# Design review of a minibinder against a Bacteroidales RloB-like protein

The starting design was a 94-residue minibinder that paired its three strands with the target, an RloB-like protein from Bacteroidales, and laid its first helix against the target's helices. All structures and binding effects here are model predictions, and experiments might show otherwise.

Target sequence: MEKVKKHYSCTALKYISIKPELPSKKKVVELFDLAKTKVEAENSMVLLIIDLDEVLKSKIELENFKIQYAKYLNAQQGKPARNCGWMKKLLVIVNNPCLEYWYLLHFNPTRKFYADYAGLKKDLRKNLPLSKYEKTEEYYNSNPDIYKRLESWLKDARSNATPFDVNQCMTQGCSEMGTVFDCLDNL

Starting design: GDELTVEIEDDDDVDDEERDATFAFLRQIFLRAGLKLWKRKAKKLKKGGLVKKLKIKLTIIMRFGEDVVVLNVEVDVENVDPDALAKALEKALS

Folding the sequences together gives this model.
């Protein structure tokens, strides 16, 4: 493991901090509780990116996700349920089944459903820029890095992205990662 | 003092390749978004202009499987040269 700290000093600058937290494991309810804490106790806007693959494998986790997601949608429409006003500072970004669906959308305008990563990986690797794709730190940080490998197709990916429809979570794949870029463009 | 800090947490669990890969991807997105932000601000300012005050607090939480990666982004800067910040971010990405 490599730790990298970079410091830049500027006149009258207080700070710019980009800081990871220690990795953890969380069930869906705990994940939304973490997001709430970040909004309420730390006064932060939250981008919550969720891969659905393991959620879809658990009846309880899927039910909990649907409950939270319905509350989220109500908050986004200006009608938050009691104690859900904090969700106005929350943006939920769904990948079905996982982040690699976003990579696939760079090359393929599709809504094909994949139950898991293995099937998606096979189709992903049919695209030359990612023909040897592996989800490893070494591959992601290679030269060119994962961002640079995809950069030329980013506009296509954003155009191909479709909103998540919770009623189609077992029949259609999606990635809402384009929303991350929309959010960052408007900072 | 006044500084730009980019911290990547050490992961002593060398077998967690997927978590490390996911973190690398998120880092690259947000560093490059920061670069775009500061270049845009530099374009809006006349030569020699400074960003008077910018305050942003953003948390990125990603869940994949049951694993969670959290990236805290905080910008609280005052009287800063946006070209200098863009240059610092370009160096961090290289």
């Amino acid at each position: 493991m490599e730790k990298v700290k970079k410091h830049y000093s500027c006149t009258a600058l207080k700070y710019i901090s980009i800081k990871p937290e220690l990795p953890s494991k969380k069930k869906v309810v705990e994940l939304f509780d973490l997001a709430k804490t970040k909004v309420e106790a730390e006064n932060s806007m939250v981008l919550l990116i969720i891969d659905l693959d393991e959620v879809l494998k658990s009846k309880i986790e899927l039910e909990n996700f649907k409950i939270q997601y319905a509350k989220y949608l109500n908050a986004q429409q200006g009608k938050p349920a009691r104690n859900c006003g904090w969700m106005k500072k929350l943006l939920v970004i769904v990948n079905n089944p996982c982040l690699e669906y976003w990579y696939l959308l760079h090359f393929n305008p599709t809504r094909k459903f994949y139950a898991d990563y293995a099937g998606l990986k096979k189709d992903l690797r049919k695209n030359l820029p990612l023909s040897k794709y592996e989800k490893t730190e070494e591959y992601y940080n290679s030269n060119p890095d994962i961002y640079k490998r995809l950069e030329s197709w980013l506009k296509d990916a954003r155009s191909n992205a479709t909103p998540f429809d919770v009623n189609q979570c077992m029949t259609q794949g999606c990635s809402e990662m384009g929303t991350v870029f929309d959010c960052l463009d408007n900072l | 003092g006044d500084e730009l800090t980019v911290e990547i947490e050490d992961d002593d669990d060398v077998d967690d390749e997927e978590r490390d890969a996911t973190f690398a991807f998120l880092r690259q997105i947000f560093l490059r978004a920061g670069l775009k932000l500061w270049k845009r601000k530099a374009k809006k300012l006349k030569k020699g202009g400074l960003v008077k005050k910018l305050k942003i607090k953003l948390t990125i939480i990603m869940r994949f499987g049951e694993d969670v990666v959290v990236l805290n982004v905080e910008v609280d800067v005052e009287n800063v040269d946006p070209d200098a910040l863009a240059k610092a971010l370009e160096k961090a990405l290289s």

Binder strand 2 ran alongside target M45 to D51, while strand 3 followed target Y15 to S24 and strand 1 met target I16 and I18. On binder helix 1, F25, I29, F30 and A33 covered a nonpolar target surface that included L99, Y140, F181 and L184. Binder helix 2 rested against target I16.

## Trial 1: R19A and L85M

Predicted affinity improved with R19A and L85M, and both were carried forward. In binder helix 1, alanine kept the contact that arginine had made with target P23. In helix 2, methionine took over leucine's packing against target I16. Binder V69 also reached target P23. A small nonpolar residue may suit the proline ring, and flexible methionine may settle better against isoleucine, but neither mutation was tested alone.

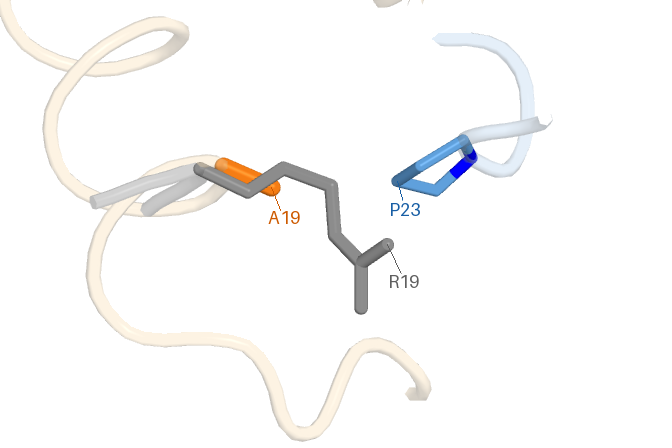
R19A beside target P23, with the old side chain in gray, the new one in orange and the target in blue. Here and below, any dashes link polar atoms that lie close in one sampled model; a bond that most other predictions lack is treated as absent in the text.

## Trial 2: D20K

The D20K variant kept the modelled interaction strength of the best design so far and was not adopted. Aspartate in binder helix 1 had sat close to the similarly charged target E137, and lysine formed a salt bridge there. However, binder D11 now approached that glutamate, and binder I29 and I60 lost some packing, which may have offset any benefit.

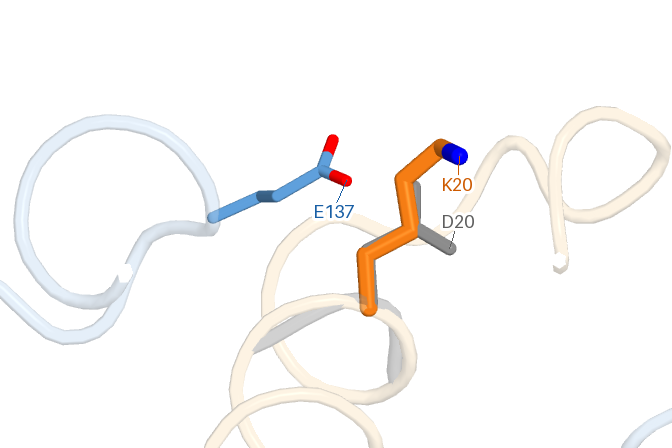
D20K beside target E137.

## Trial 3: D20K and F25L

After D20K and F25L, the binder was predicted to hold the target about as tightly as the best design so far, and neither mutation was kept. Lysine again paired with target E137. Further along helix 1, leucine retained phenylalanine's contacts with target L99 and Y140 but fell short of Y103 and M177. Since D20K alone had been neutral, this patch appeared to tolerate a smaller hydrophobic residue.

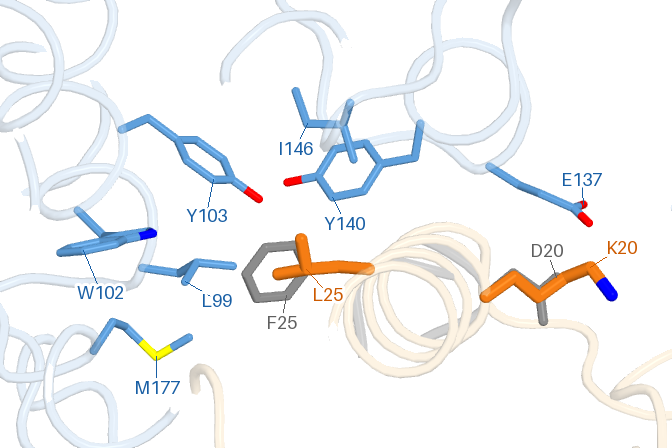
F25L and D20K with target residues including L99, Y103, E137, Y140 and M177.

## Trial 4: L4P

L4P left computed affinity unaltered and was set aside. Leucine near the start of binder strand 1 had only grazed target K14, and proline did the same. Proline often disrupts strands because it lacks a backbone NH, but it may have cost little so near the end of the chain.

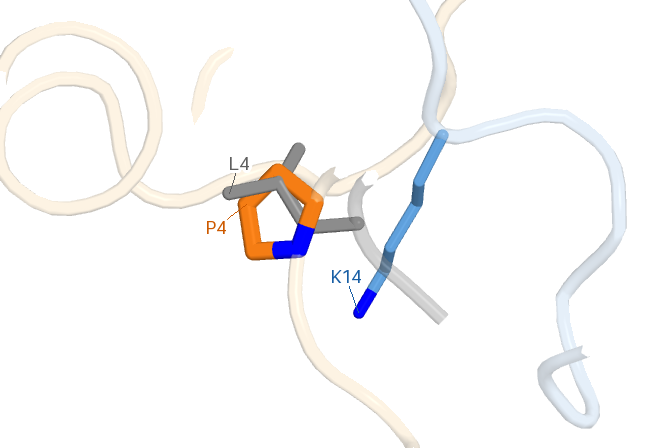
L4P beside target K14.

## Trial 5: V6I

The V6I variant matched the best design so far in predicted strength and was not retained. Valine in binder strand 1 had made slight contact with target I16, whereas the longer isoleucine packed against target Y8 and I16. The contacts did not explain why this brought no gain.

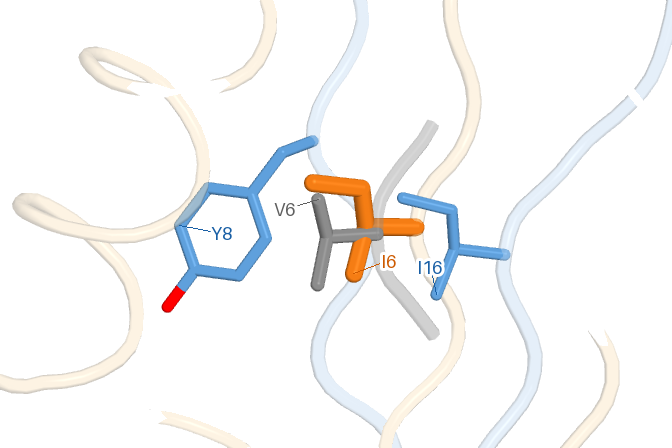
V6I with target Y8 and I16.

## Trial 6: L71Q

After L71Q, the binder was expected to hold the target more loosely than the best design so far, so leucine stayed. From binder strand 3, it had rested against target I18 and P20, while glutamine reached only I18. The neighboring binder N72 also lost its hydrogen bond to target K38. A polar amide was probably a poor match for this nonpolar spot, where it would shed water without finding good hydrogen-bond partners.

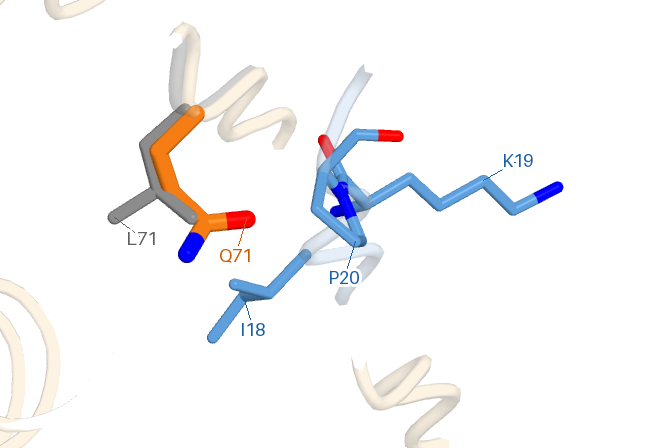
L71Q with target I18, K19 and P20.

## Trial 7: D11E and V68L

Predicted affinity was unchanged by D11E and V68L, and both were dropped. In a binder loop, the longer E11 stayed against target P20 and extended to L22. In strand 3, binder L68 kept target K26 and L31 and added P23, but lost valine's backbone hydrogen bond to target S24. Binder V14, A19 and V69 came away from target P23, suggesting that packing had mostly been redistributed.

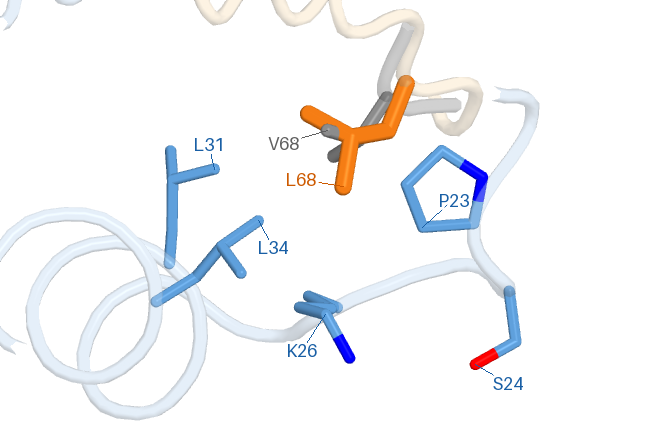
V68L with target P23, S24, K26, L31 and L34.

## Trial 8: L4P and D20K

The variant combining L4P and D20K had about the same computed strength as the best design so far, which stood. Proline gave up the faint contact between binder L4 and target K14, lysine again bridged to target E137, and binder R63 lost its salt bridge to target E61. Mutations that had been neutral separately remained so together.

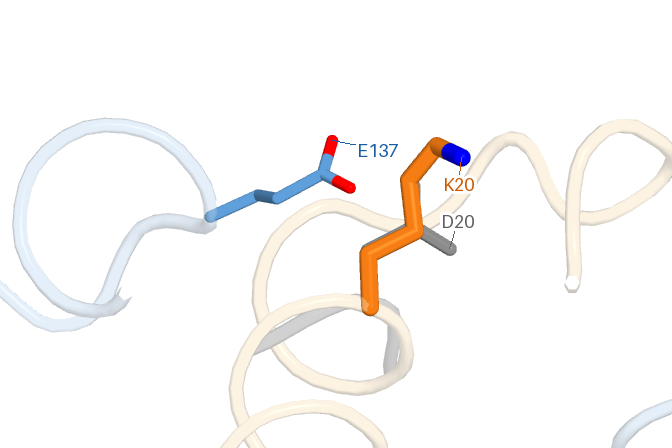
D20K next to target E137.

## Trial 9: G34L

With G34L, the binder was predicted to grip the target more tightly than the best design so far, and the mutation joined R19A and L85M. Glycine in binder helix 1 had made no lasting target contact, whereas leucine packed against target I16. Covering that nonpolar side chain probably helped, and leucine also favors a helix more than glycine does.

Elsewhere, binder D13 and V14 met target K25 and S24, respectively, while binder E7 and E9 lost backbone pairing with the target strand around I18. The effect may therefore have extended beyond the new side chain.

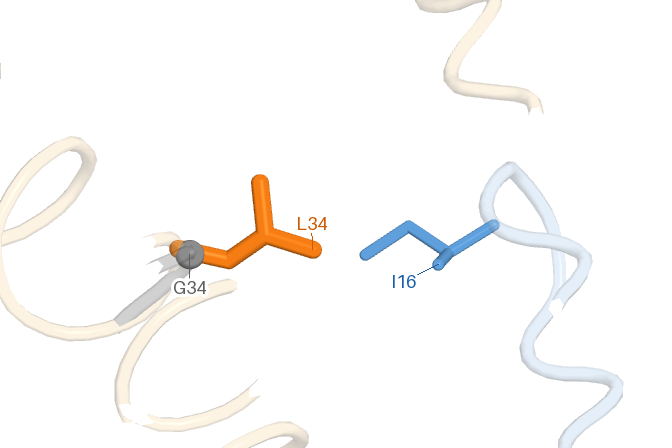
G34L beside target I16.

## Trial 10: F23V and N72Q

Modelled affinity stayed level with the new best design after F23V and N72Q, so neither was kept. In binder helix 1, phenylalanine had covered target Y8, P20 and P23, while valine only brushed P20. In strand 3, glutamine preserved asparagine's backbone pairing with target K19 and hydrogen bond to E21, but lost the bond to K38. New contacts from binder V6 and E7 to target I16 and Y15 may have compensated.

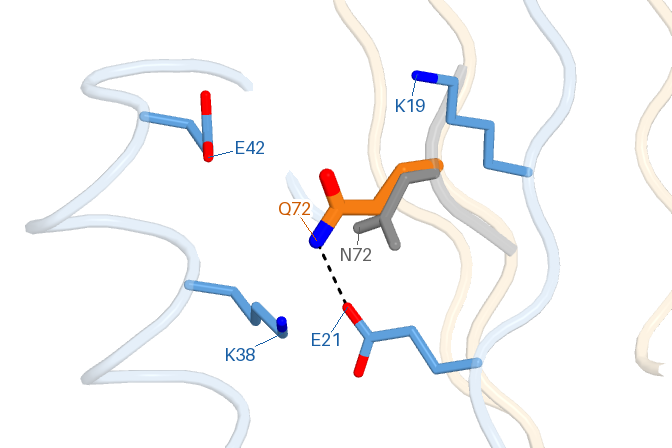
N72Q with target K19, E21, K38 and E42.

## Trial 11: D20K

Now made alongside G34L, D20K preserved the predicted strength of the best design so far and was again left out. Aspartate had lain against target E137, and lysine added a salt bridge to it. Such pairs often yield little at a protein surface, where water competes for both charges, which could explain the repeated result.

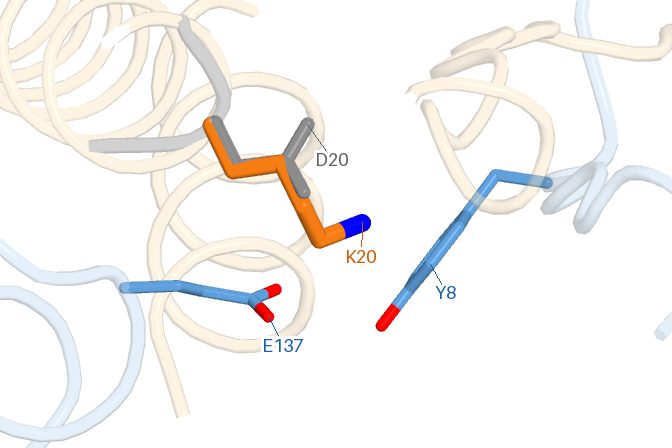
D20K with target Y8 and E137.

## Trial 12: N72D

After N72D, the computed hold on the target was about as tight as that of the best design so far, and asparagine stayed. Aspartate in binder strand 3 kept the backbone pairing with target K19 and turned the hydrogen bond to target K38 into a salt bridge. It also brought a negative charge near target E21 and E42, so attraction and repulsion may have cancelled.

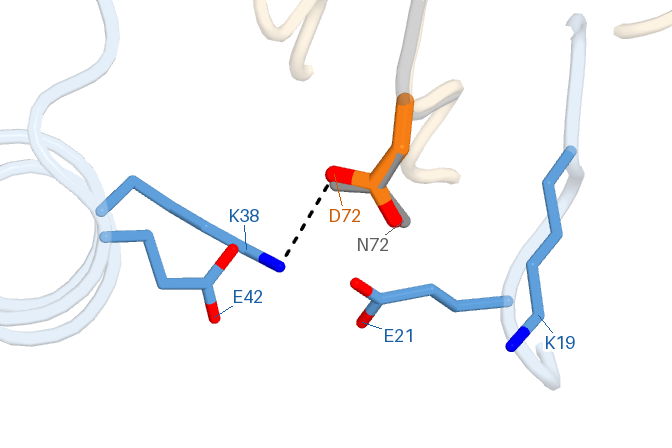
N72D with target K19, E21, K38 and E42.

## Trial 13: L4Q and E66H

L4Q and E66H made no clear difference to predicted affinity and were not carried forward. Glutamine in binder strand 1 lost leucine's contact with target C10. In the loop before strand 3, histidine removed glutamate's charge conflict with target E54 while keeping the packing there and the backbone bond to target K26. Either both effects were small or they balanced.

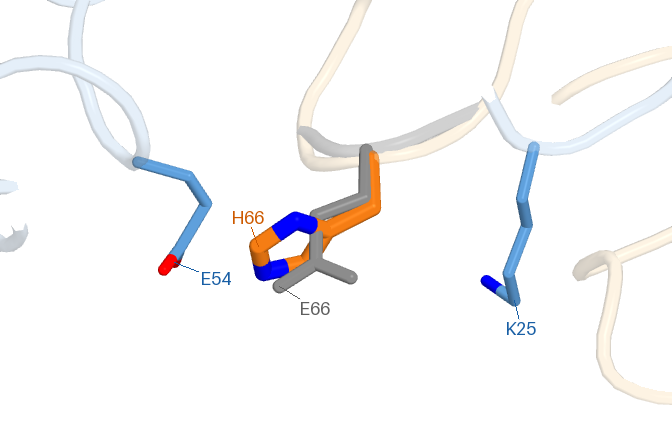
E66H with target K25 and E54.

## Trial 14: A19Y and A88I

The A19Y and A88I variant was modelled to interact about as strongly as the best design so far, and both alanines remained. Tyrosine in binder helix 1 kept the contact with target P23 and added a hydrogen bond to the backbone of target E21. In helix 2, isoleucine lost alanine's marginal contact with target L13. Binder position 19 apparently had room for a large residue, so small size did not seem essential.

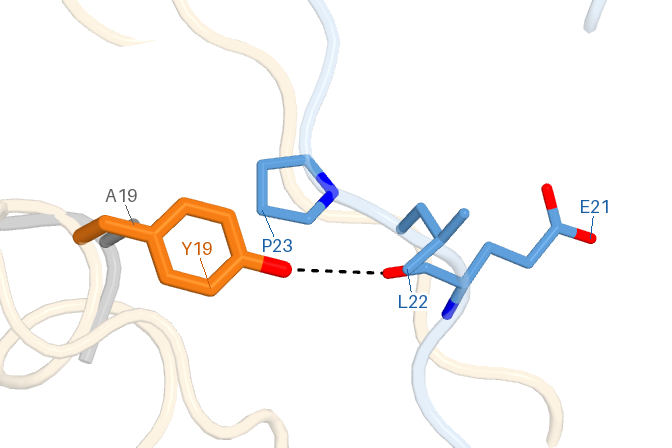
A19Y with target E21, L22 and P23.

## Trial 15: R40K

After R40K, the binder was expected to hold on about as firmly as the best design so far, and the mutation was not adopted. Arginine in binder helix 1 had donated a hydrogen bond to the backbone of target D185, while lysine found no consistent partner. That bond probably contributed little.

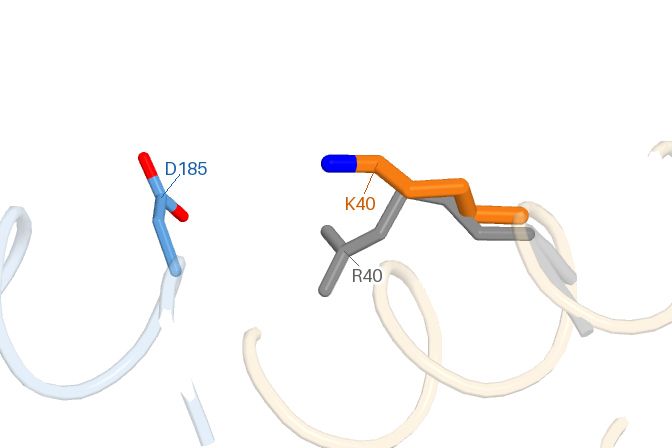
R40K beside target D185.

## Trial 16: D2S and L71W

Predicted affinity fell with D2S and L71W, and both were rejected. Serine in binder strand 1 lost aspartate's backbone pairing with target A12. Tryptophan in strand 3 still touched target I18 and P20, as leucine had, but the binder shifted on the target. The large ring may have been hard to accommodate, although its effect could not be separated from that of D2S.

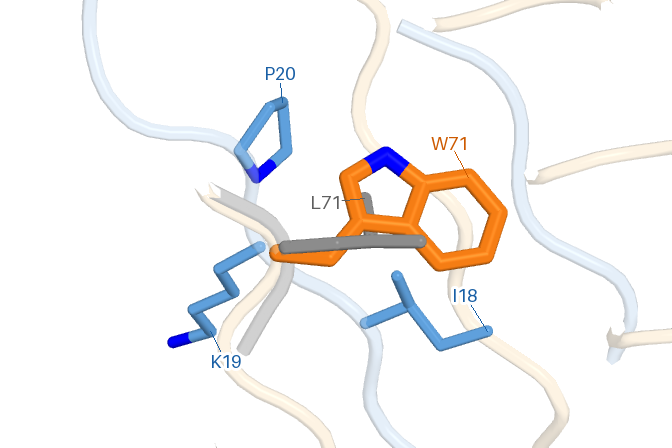
L71W with target I18, K19 and P20.

## The resulting design

The best design overall carried R19A, G34L and L85M. It was predicted to bind far better than the start, and its interface was modelled with confidence.

Final sequence: GDELTVEIEDDDDVDDEEADATFAFLRQIFLRALLKLWKRKAKKLKKGGLVKKLKIKLTIIMRFGEDVVVLNVEVDVENVDPDAMAKALEKALS

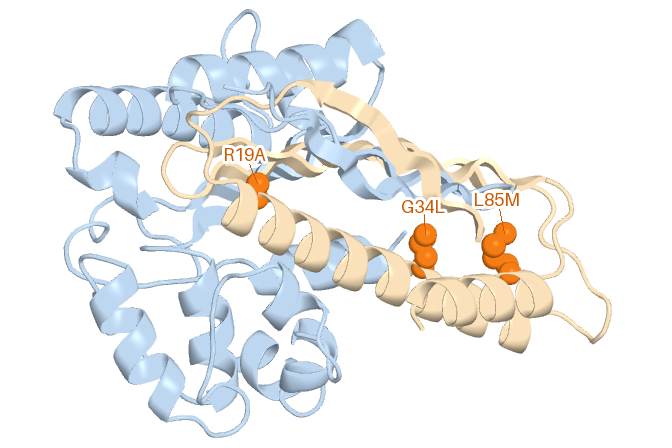
The whole final complex, with the target in pale blue, the binder in pale orange and the side chains that differ from the start as orange spheres.

## What this target wants from a binder

The predictions favored backbone pairing supported by nonpolar side chains. Binder residues 57 to 63 paired with target M45 to D51, with L58, I60, I61 and M62 providing hydrophobic packing, although none was mutated. Binder strand 3 supplied further pairing along target Y15 to S24. On helix 1, binder F25, I29, F30 and A33 covered the target's helical surface, flanked by salt bridges from binder R32 and K36 to target D145 and D185. Of these helix positions only 25 was varied, and leucine was tolerated.

The clearest predicted preferences were for leucine at binder position 34, against target I16, and leucine at binder position 71, against target I18 and P20. Binder A19 and M85, facing target P23 and I16, were favored as a pair. Changing charges at binder positions 20, 66 and 72 brought no predicted gain, and positions 4, 6 and 40 accepted substitutions.

The predictions argued against leaving glycine at binder position 34 and against a polar residue at position 71, with weaker evidence against a bulky aromatic there. They favored medium-sized hydrophobic side chains over target I16, I18 and P20.